Client: A phenylalanine lies exposed on a strand of this target, the HicA-family toxin from a Synergistaceae bacterium, and I want to know what a nanobody needs in order to hold it.
Target sequence: MKSSEIIKILESDGWYWVNTVGSHHHFKHPTKPGRRRLHMEKDIRIYPALLSEDGKYVCVRFPDLPGCNTFGEDYADAIASAKDALGGHLLCMEEDNDPIPSPTPVNKLQPEEDEIAVLIDVRMDILREEERKKSVSKNVTIPAWLNKMAMEHKINFSSALQETLRDRLGV
Starting nanobody sequence: DVQLQESGGGLVQAGGSLRLSCAASGSISSLHKMGWWRQAPGKEREFVARILNGTSTRLADSVKGRFTISIDSAENTLALQMNRLKPEDTAVYYCFAFSSGLYWGQGTQVTVSS

The predicted pose of the binder on its target:
């Protein structure tokens, strides 16, 4: 069972993340005593990127991942941007169930004359957790009397909706 | 295709503040990279600030400590807060975004009088 599946089970039972120390994630529950500690399996992906100068900035492409491109204002920024682009691209491919190409070995790359090869690594285990915690906005309509009562009681609409949805979904 | 529109430029005395905004046609929270470049008369366009994935920021050395870049998700805008402005900050400020390609706004004039 993957760590991400275990986390989903914990959260479906009402456990929430508190902090992370090293590779250990700590969870608490609002009505259950104690803490739970989960060791996350590391999922490190490494792909070569090809960097080239284009005027005042540095362009980045991933030869194994068409459409995964970025740029930086210098090499340091290009590398930081490449890590972000790689992680986002791979996460989207996983979510869409697209086949993910294997990285080409650096010694088999065919860079253009103006390109430099750099290995870029990402922690997919961390990125999946960050994505799970993102919020989205939803436009909803409720009866006017209910809205008025909720506002008078200072109800947090987002929290109330999330609690109800989790309860109905058994998560 | 992302369409970008800057606003908030104008004339300000040295030491003053301005807040630039950049509205995007799509959700800016889904954009990999956004930021600001500027161009003074007769000079090449130069980097000012950028934000990655809505959280990771970098600023040019010349504006560190004076400028702040941020995302306003509620307004779907990118902001550049410019404090302690200097005459050297006088330029047209361009918003940019990167997703499938690099997109630029039309620019907004900032003029800092001494």
């Amino acid at each position: 069972m993957k760590s991400s599946e275990i986390i989903k089970i914990l959260e479906s039972d009402g456990w929430y993340w508190v902090n992370t120390v090293g590779s250990h994630h700590h969870f608490k529950h609002p009505t259950k005593p104690g803490r739970r500690r989960l060791h996350m399996e590391k999922d490190i992906r490494i792909y070569p990127a090809l960097l080239s100068e284009d005027g005042k900035y540095v362009c980045v492409r991933f030869p194994d991942l068409p459409g995964c491109n970025t740029f930086g204002e210098d090499y340091a920024d290009a590398i930081a941007s490449a890590k972000d682009a790689l992680g986002g691209h791979l996460l989207c491919m996983e979510e869409d169930n697209d086949p993910i190409p294997s990285p080409t070995p650096v010694n088999k790359l065919q860079p253009e004359e103006d390109e430099i090869a750099v290995l870029i690594d990402v922690r997919m285990d961390i990125l999946r957790e960050e994505e799970r915690k993102k919020s989205v906005s939803k436009n909803v309509t409720i009866p006017a009397w209910l809205n008025k009562m909720a506002m008078e009681h200072k109800i947090n609409f987002s929290s109330a909706l999330q609690e109800t949805l989790r309860d109905r979904l058994g998560v | 295709d992302v369409q970008l529109q800057e606003s908030g430029g104008g004339l300000v005395q040295a030491g003053g503040s301005l807040r630039l905004s950049c509205a995007a046609s799509g959700s800016i929270s889904s954009l990999h990279k956004m930021g600001w470049w500027r161009q003074a008369p007769g000079k090449e366009r130069e980097f000012v600030a950028r934000i990655l994935n809505g959280t990771s920021t970098r600023l040019a050395d010349s504006v560190k400590g004076r400028f702040t870049i941020s995302i306003d998700s509620a307004e779907n805008t990118l902001a550049l807060q410019m404090n302690r402005l200097k005459p050297e900050d006088t330029a047209v400020y361009y918003c940019f975004a990167f997703s499938s390609g690099l997109y630029w706004g039309q620019g907004t004039q900032v003029t800092v009088s001494s």
What does the starting design do there?

Consultant: That residue is the target's Phe71. The binder's Phe96, Phe98 and Leu102, all in the third loop, pack against it, and the side chain of Lys33 in the first loop hydrogen-bonds to its backbone. Beside it runs an acidic helix face: the binder's Lys33 and Arg50 pair with target Asp77, Arg58 pairs with Glu73 and Asp74, and His32 hydrogen-bonds to Thr70 and Asp84. Residues are counted straight along each chain. All of this, structures and binding effects alike, is estimated by computer modeling and remains untested by experiment. I'll call the best design so far the parent sequence.

Client: Is the interaction with the target likely to be reinforced by arginine 58 to tyrosine together with phenylalanine 96 to tryptophan?

Consultant: No, the prediction is that it's left about as is, so the parent sequence stays. In the second loop, Arg58's salt bridges to target Glu73 and Asp74 give way to a hydrogen bond from Tyr58 to Asp74, and packing on Asp77 remains. Trp96 still packs on Phe71, as one aromatic replacing another plausibly would.

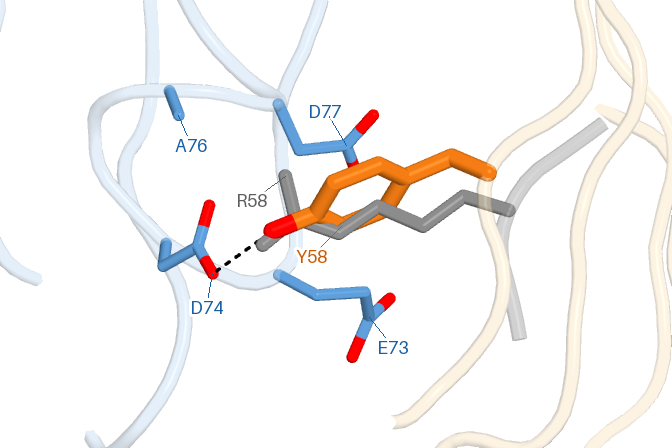
Arginine 58 to tyrosine in the binder, old side chain gray and new one orange, beside target residues Glu73, Asp74 and Asp77 in blue. The close-ups each come from a single predicted structure, whose polar contacts are dashed; the text counts only contacts that most of the models share.

Client: Does histidine 32 to tyrosine with asparagine 53 to tyrosine leave the binder binding the target better or worse than the parent sequence?

Consultant: Much worse, according to the prediction, and neither edit is kept. His32 bonds to target Thr70 and Asp84 and packs on Ser81 and Ala85; Asn53, in the second loop, only grazes Asp84 and Lys134. The variant can't be placed reliably, so its new contacts are unknown. Two bulkier side chains may crowd this edge, but the pair doesn't show which one matters.

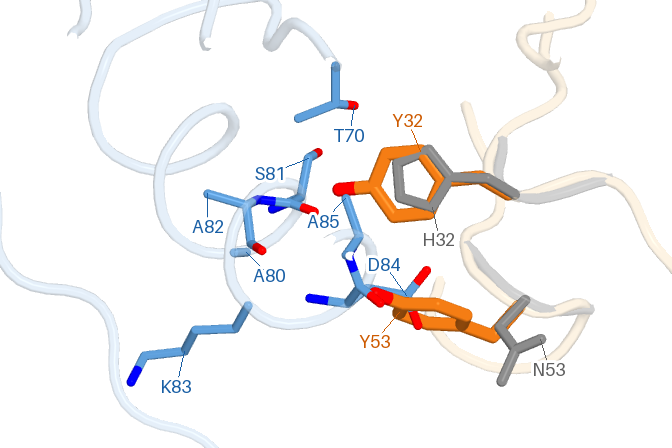
Histidine 32 to tyrosine and asparagine 53 to tyrosine, laid onto the earlier pose near target Thr70, Ser81, Asp84 and Ala85.

Client: With leucine 52 to phenylalanine and asparagine 53 to tyrosine, is binding to the target tightened or loosened?

Consultant: Loosened, and heavily, in the model's estimate; the parent sequence is unchanged. Leu52 sits in the second loop and packs on target Ser81, next to lightly engaged Asn53. Again the binder has no dependable placement. Both replacements are larger, so crowding is a fair guess, though not one assignable to either edit.

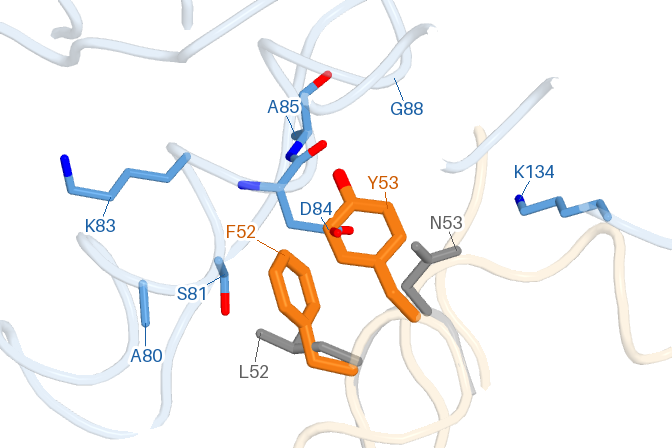
Leucine 52 to phenylalanine and asparagine 53 to tyrosine, laid onto the earlier pose near target Ser81, Asp84 and Lys134.

Client: True or false: arginine 58 to valine with leucine 102 to isoleucine would cost the binder some of its binding to the target.

Consultant: True; a large loss is predicted, and both edits are dropped. Arg58 had its salt bridges to target Glu73 and Asp74, while Leu102 packed on Phe71. Valine's side chain can form neither a salt bridge nor a hydrogen bond with those acids, which may contribute. Leucine to isoleucine is a milder change, but it isn't tested alone, and the variant's own contacts can't be read with confidence.

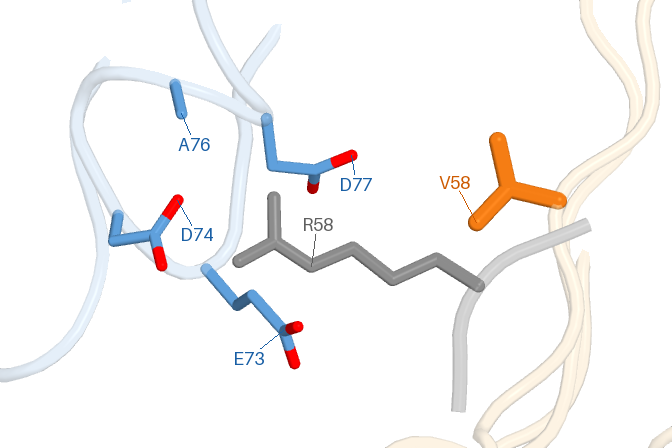
Arginine 58 to valine in the binder, beside target Glu73, Asp74 and Asp77.

Client: Is the interaction likely to be reinforced by leucine 52 to proline and asparagine 53 to glycine?

Consultant: No, it's likely undermined, with a large predicted drop, so the parent sequence carries on. Leu52's packing on target Ser81 and Asn53's faint touches on Asp84 and Lys134 are no longer reliably modeled. Proline stiffens a backbone and glycine loosens it, so the loop's shape may suffer; the two effects can't be separated here.

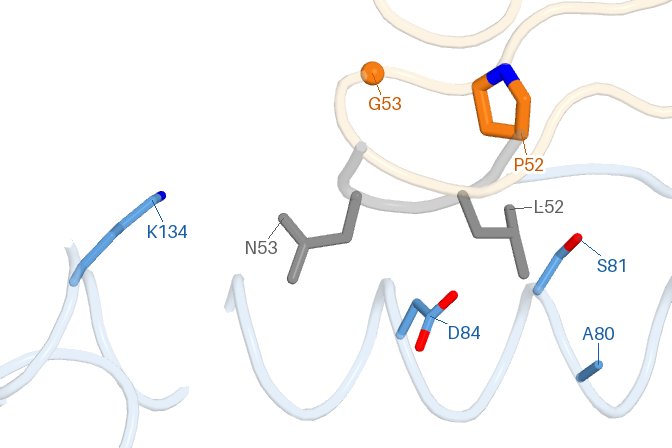
Leucine 52 to proline and asparagine 53 to glycine, beside target Ala80, Ser81, Asp84 and Lys134.

Client: Do leucine 52 to isoleucine and phenylalanine 96 to aspartate leave the binder better or worse than the parent sequence?

Consultant: Worse, by a wide predicted margin, and neither is carried forward. Leu52 packs on target Ser81, and Phe96 packs on Phe71. Aspartate replaces an aromatic ring with a charge beside a greasy residue, a likely handicap. Isoleucine is about leucine's size but branches differently, and its share of the loss is unknown. No trustworthy new interface emerges.

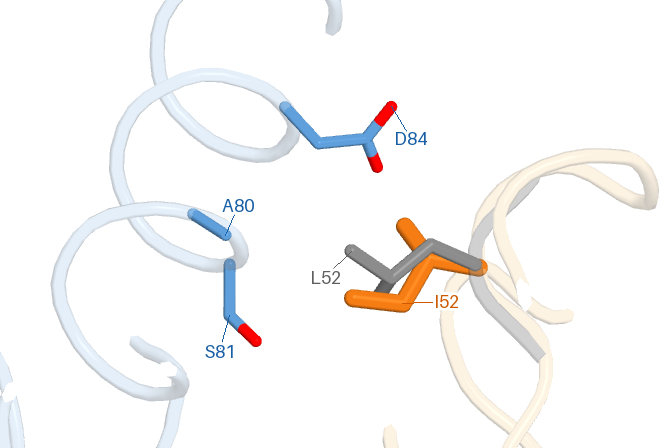
Leucine 52 to isoleucine, laid onto the earlier pose near target Ala80, Ser81 and Asp84.

Client: With leucine 52 to phenylalanine and phenylalanine 98 to leucine, is binding tightened or loosened?

Consultant: Loosened, by a large predicted amount; the parent sequence stands. Phe98, in the third loop, packs across target Asn69, Thr70 and Phe71, while Leu52 meets Ser81. Leucine at 98 stays greasy but loses the aromatic ring, and phenylalanine at 52 adds bulk. Either could matter, and the model gives no firm arrangement from which to choose.

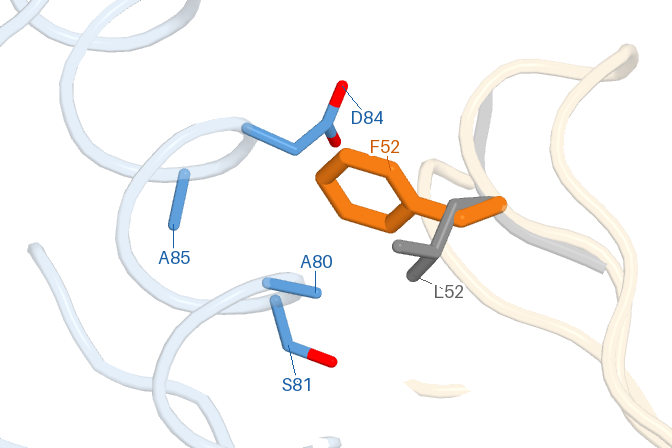
Leucine 52 to phenylalanine, laid onto the earlier pose near target Ala80, Ser81, Asp84 and Ala85.

Client: True or false: asparagine 53 to arginine with threonine 57 to isoleucine would cost the binder some of its binding.

Consultant: False; it's predicted to gain binding, and both edits enter the parent sequence. Asn53 barely met the target, whereas Arg53 packs on target Asp84 and forms a salt bridge with it. Opposite charges make that a sensible source of the gain. Residue 57 has no steady contact before or after, so any contribution from isoleucine is unexplained.

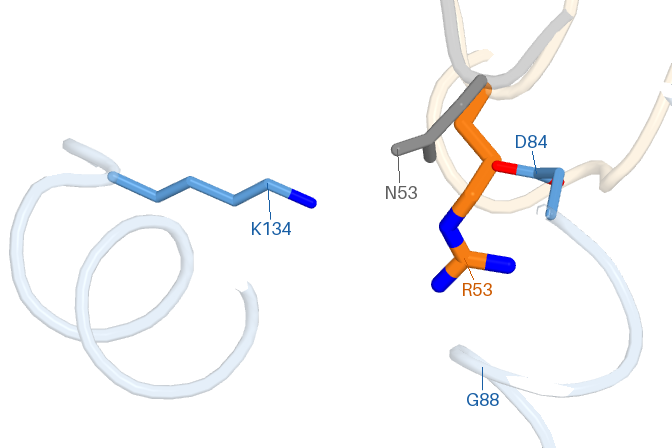
Asparagine 53 to arginine in the binder, beside target Asp84, Gly88 and Lys134.

Client: Starting from that sequence, is the interaction likely to be reinforced by leucine 52 to phenylalanine and arginine 58 to threonine?

Consultant: No, likely undermined, and severely, by the prediction; the edits are discarded. Leu52 now packs on target Ser81 and Asp84, and Arg58 still pairs with Glu73 and Asp74. Threonine is short and uncharged, so it can't replace those salt bridges. Phenylalanine 52 comes along with it, however, and without a confident model the blame stays shared.

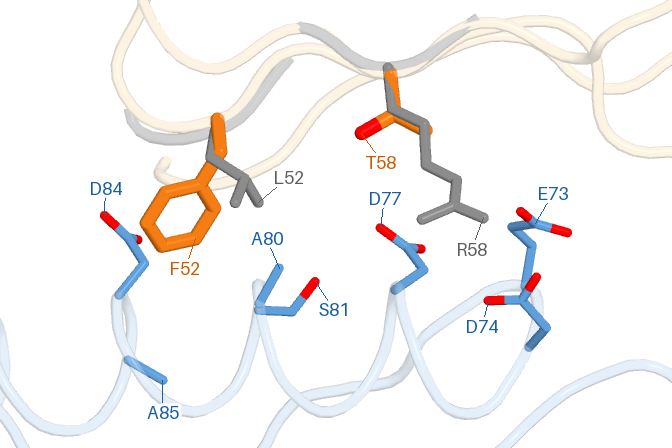
Leucine 52 to phenylalanine and arginine 58 to threonine, laid onto the earlier pose near target Glu73, Asp74, Ser81 and Asp84.

Client: Do histidine 32 to glutamine and lysine 33 to isoleucine leave the binder better or worse than the parent sequence?

Consultant: Much worse, the prediction says, so both first-loop residues stay as they were. His32 bonds to target Thr70 and Asp84; Lys33 bonds to Phe71's backbone and to Ser81, and pairs with Asp77. Isoleucine has no charge or polar group to do Lys33's work, which probably hurts. Glutamine is polar but lacks histidine's ring, and its separate effect is hidden.

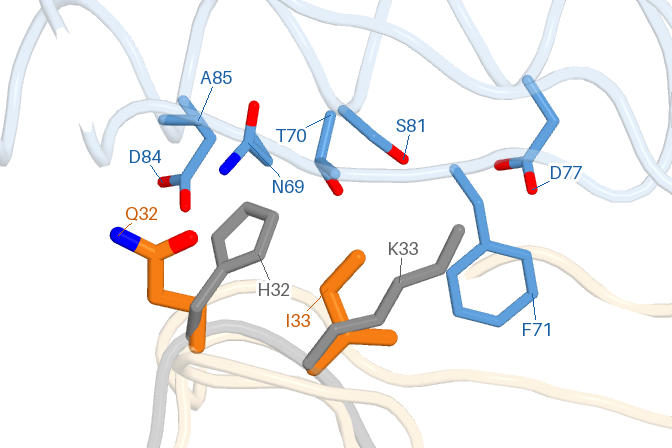
Histidine 32 to glutamine and lysine 33 to isoleucine, laid onto the earlier pose near target Thr70, Phe71, Asp77, Ser81 and Asp84.

Client: With phenylalanine 98 to lysine and leucine 102 to threonine, is binding tightened or loosened?

Consultant: Loosened, with a large predicted loss, and the parent sequence is kept. Phe98 packs on target Asn69, Thr70 and Phe71, and Leu102 on Tyr57 and Phe71. Both edits swap greasy side chains for polar ones against an aromatic patch, a plausible reason for the loss. Nothing dependable can be said about where the new side chains go.

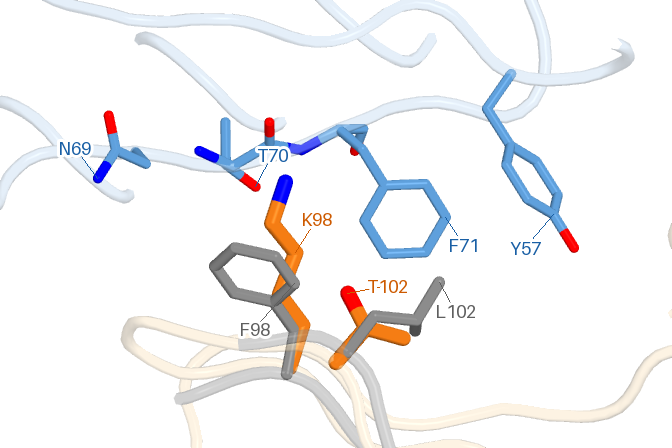
Phenylalanine 98 to lysine and leucine 102 to threonine, laid onto the earlier pose near target Tyr57, Asn69, Thr70 and Phe71.

Client: True or false: threonine 55 to glycine with serine 56 to asparagine would cost the binder some of its binding.

Consultant: False; a large gain is predicted, and both edits join the parent sequence. The direct contacts don't explain it: Gly55 has none that is steady, and Asn56 only brushes target Ala80. Nearby, the backbone of Gly54 gains a hydrogen bond to Asp84, yet the salt bridges from Lys33 to Asp77, Arg53 to Asp84 and Arg58 to Glu73 disappear. Glycine's flexibility may help the loop settle, but that's only a guess.

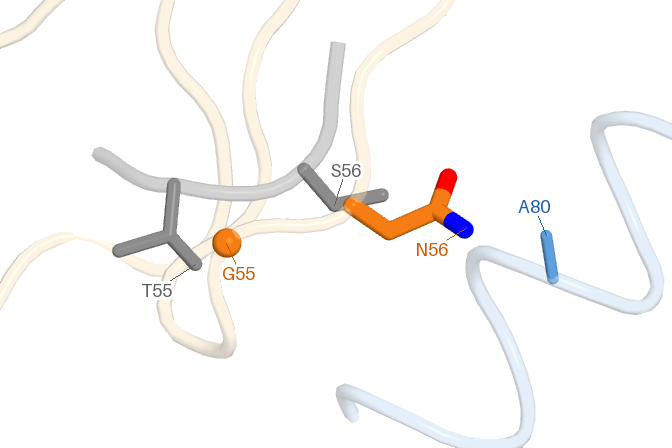
Threonine 55 to glycine and serine 56 to asparagine in the binder, beside target Ala80.

Client: On this newer sequence, is the interaction likely to be reinforced by arginine 50 to serine and leucine 52 to phenylalanine?

Consultant: No, likely undermined, again by a wide predicted margin, and neither edit stays. Arg50 holds a salt bridge with target Asp77, and Leu52 now packs on Asp84. Serine has no charge to pair with Asp77, a reasonable part of the explanation. Phenylalanine 52 may add to the trouble, but the uncertain model can't apportion it.

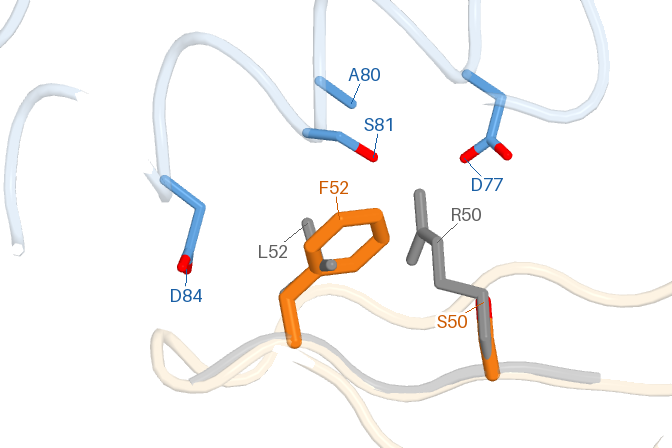
Arginine 50 to serine and leucine 52 to phenylalanine, laid onto the earlier pose near target Asp77, Ser81 and Asp84.

Client: Do histidine 32 to glycine and asparagine 56 to serine leave the binder better or worse than the parent sequence?

Consultant: Much worse, as predicted, so His32 and Asn56 remain. Here the contacts are readable: Gly32 only grazes target Asp84, losing the hydrogen bonds to Thr70 and Asp84 and the packing on Ser81 and Ala85. Lys33 regains its salt bridge with Asp77, and Leu52 packs on Ser81, without rescuing the score of the whole. Losing histidine's side chain is the likelier cause, since Asn56 had little contact to lose.

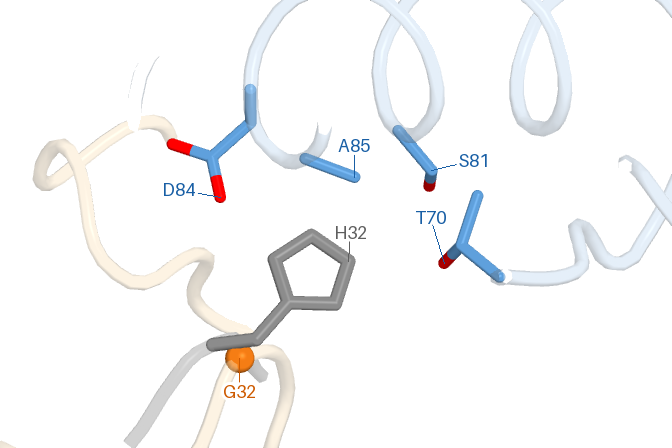
Histidine 32 to glycine in the binder, beside target Thr70, Ser81, Asp84 and Ala85.

Client: With serine 29 to threonine and arginine 50 to lysine, is binding tightened or loosened?

Consultant: Loosened, and by a lot, in the prediction; the parent sequence doesn't change. Ser29, in the first loop, merely skims target Lys134, while Arg50 pairs with Asp77. Lysine keeps the positive charge, so loss of charge can't be the reason. Its different shape may matter, but the pairing with threonine 29 and the unsettled model leave this open.

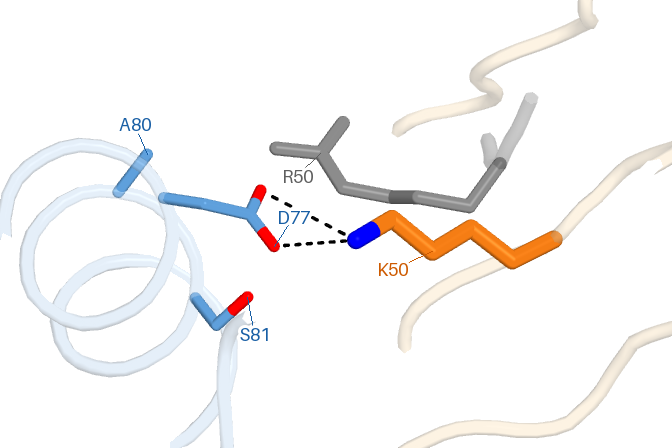
Arginine 50 to lysine in the binder, beside target Asp77, Ala80 and Ser81.

Client: True or false: serine 29 to threonine with leucine 52 to phenylalanine would cost the binder some of its binding.

Consultant: True; much of the binding is predicted to be lost, and both edits are rejected. Leu52 packs on target Asp84, and Ser29 has only its slight touch on Lys134. The larger ring at 52 may fit poorly, though threonine 29 is also present and the variant has no reliable placement.

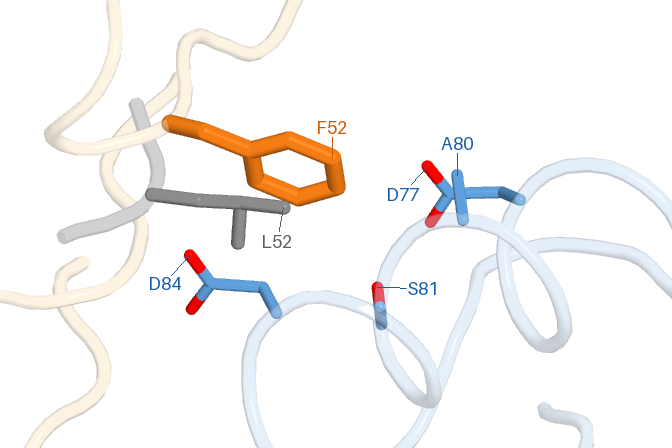
Leucine 52 to phenylalanine in the binder, beside target Asp77, Ala80, Ser81 and Asp84.

Client: Which sequence comes out best overall, then?

Consultant: The one carrying asparagine 53 to arginine, threonine 55 to glycine, serine 56 to asparagine and threonine 57 to isoleucine. It's predicted to bind far better than the starting design.
Final nanobody sequence: DVQLQESGGGLVQAGGSLRLSCAASGSISSLHKMGWWRQAPGKEREFVARILRGGNIRLADSVKGRFTISIDSAENTLALQMNRLKPEDTAVYYCFAFSSGLYWGQGTQVTVSS
In its model, Arg53 pairs with target Glu131, though it also lies near the like-charged Lys134.

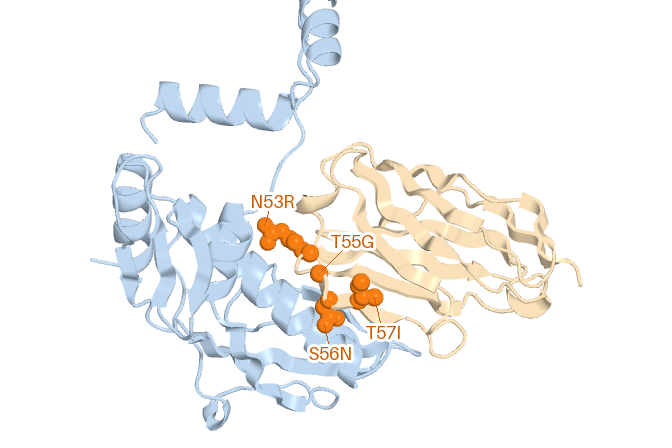
The whole complex, target pale blue and binder pale orange, with the side chains that differ from the start shown as orange spheres.

Client: What does this target want from a binder?

Consultant: The predictions favor a greasy, aromatic third loop against Phe71. Phe98 is the steadiest piece there; leucine and lysine both accompany large predicted losses. Position 96 appears to accept tryptophan, while aspartate looks risky.

Around that patch, they favor positive and polar groups facing the acids. Keep Lys33 for Phe71's backbone and Ser81, Arg50 for Asp77, and His32 for Thr70 and Asp84. At 58, arginine or tyrosine can reach Asp74; valine and threonine fare badly in company. An arginine at 53 suits the acidic surroundings, whereas tyrosine and glycine there come only in losing pairs.

Keep leucine at 52: phenylalanine, isoleucine and proline all coincide with large predicted losses, though never alone. Finally, leave room for the second loop to adjust. Glycine 55 and asparagine 56 together look valuable despite scant contact, so a residue that hardly touches the target can still be worth varying.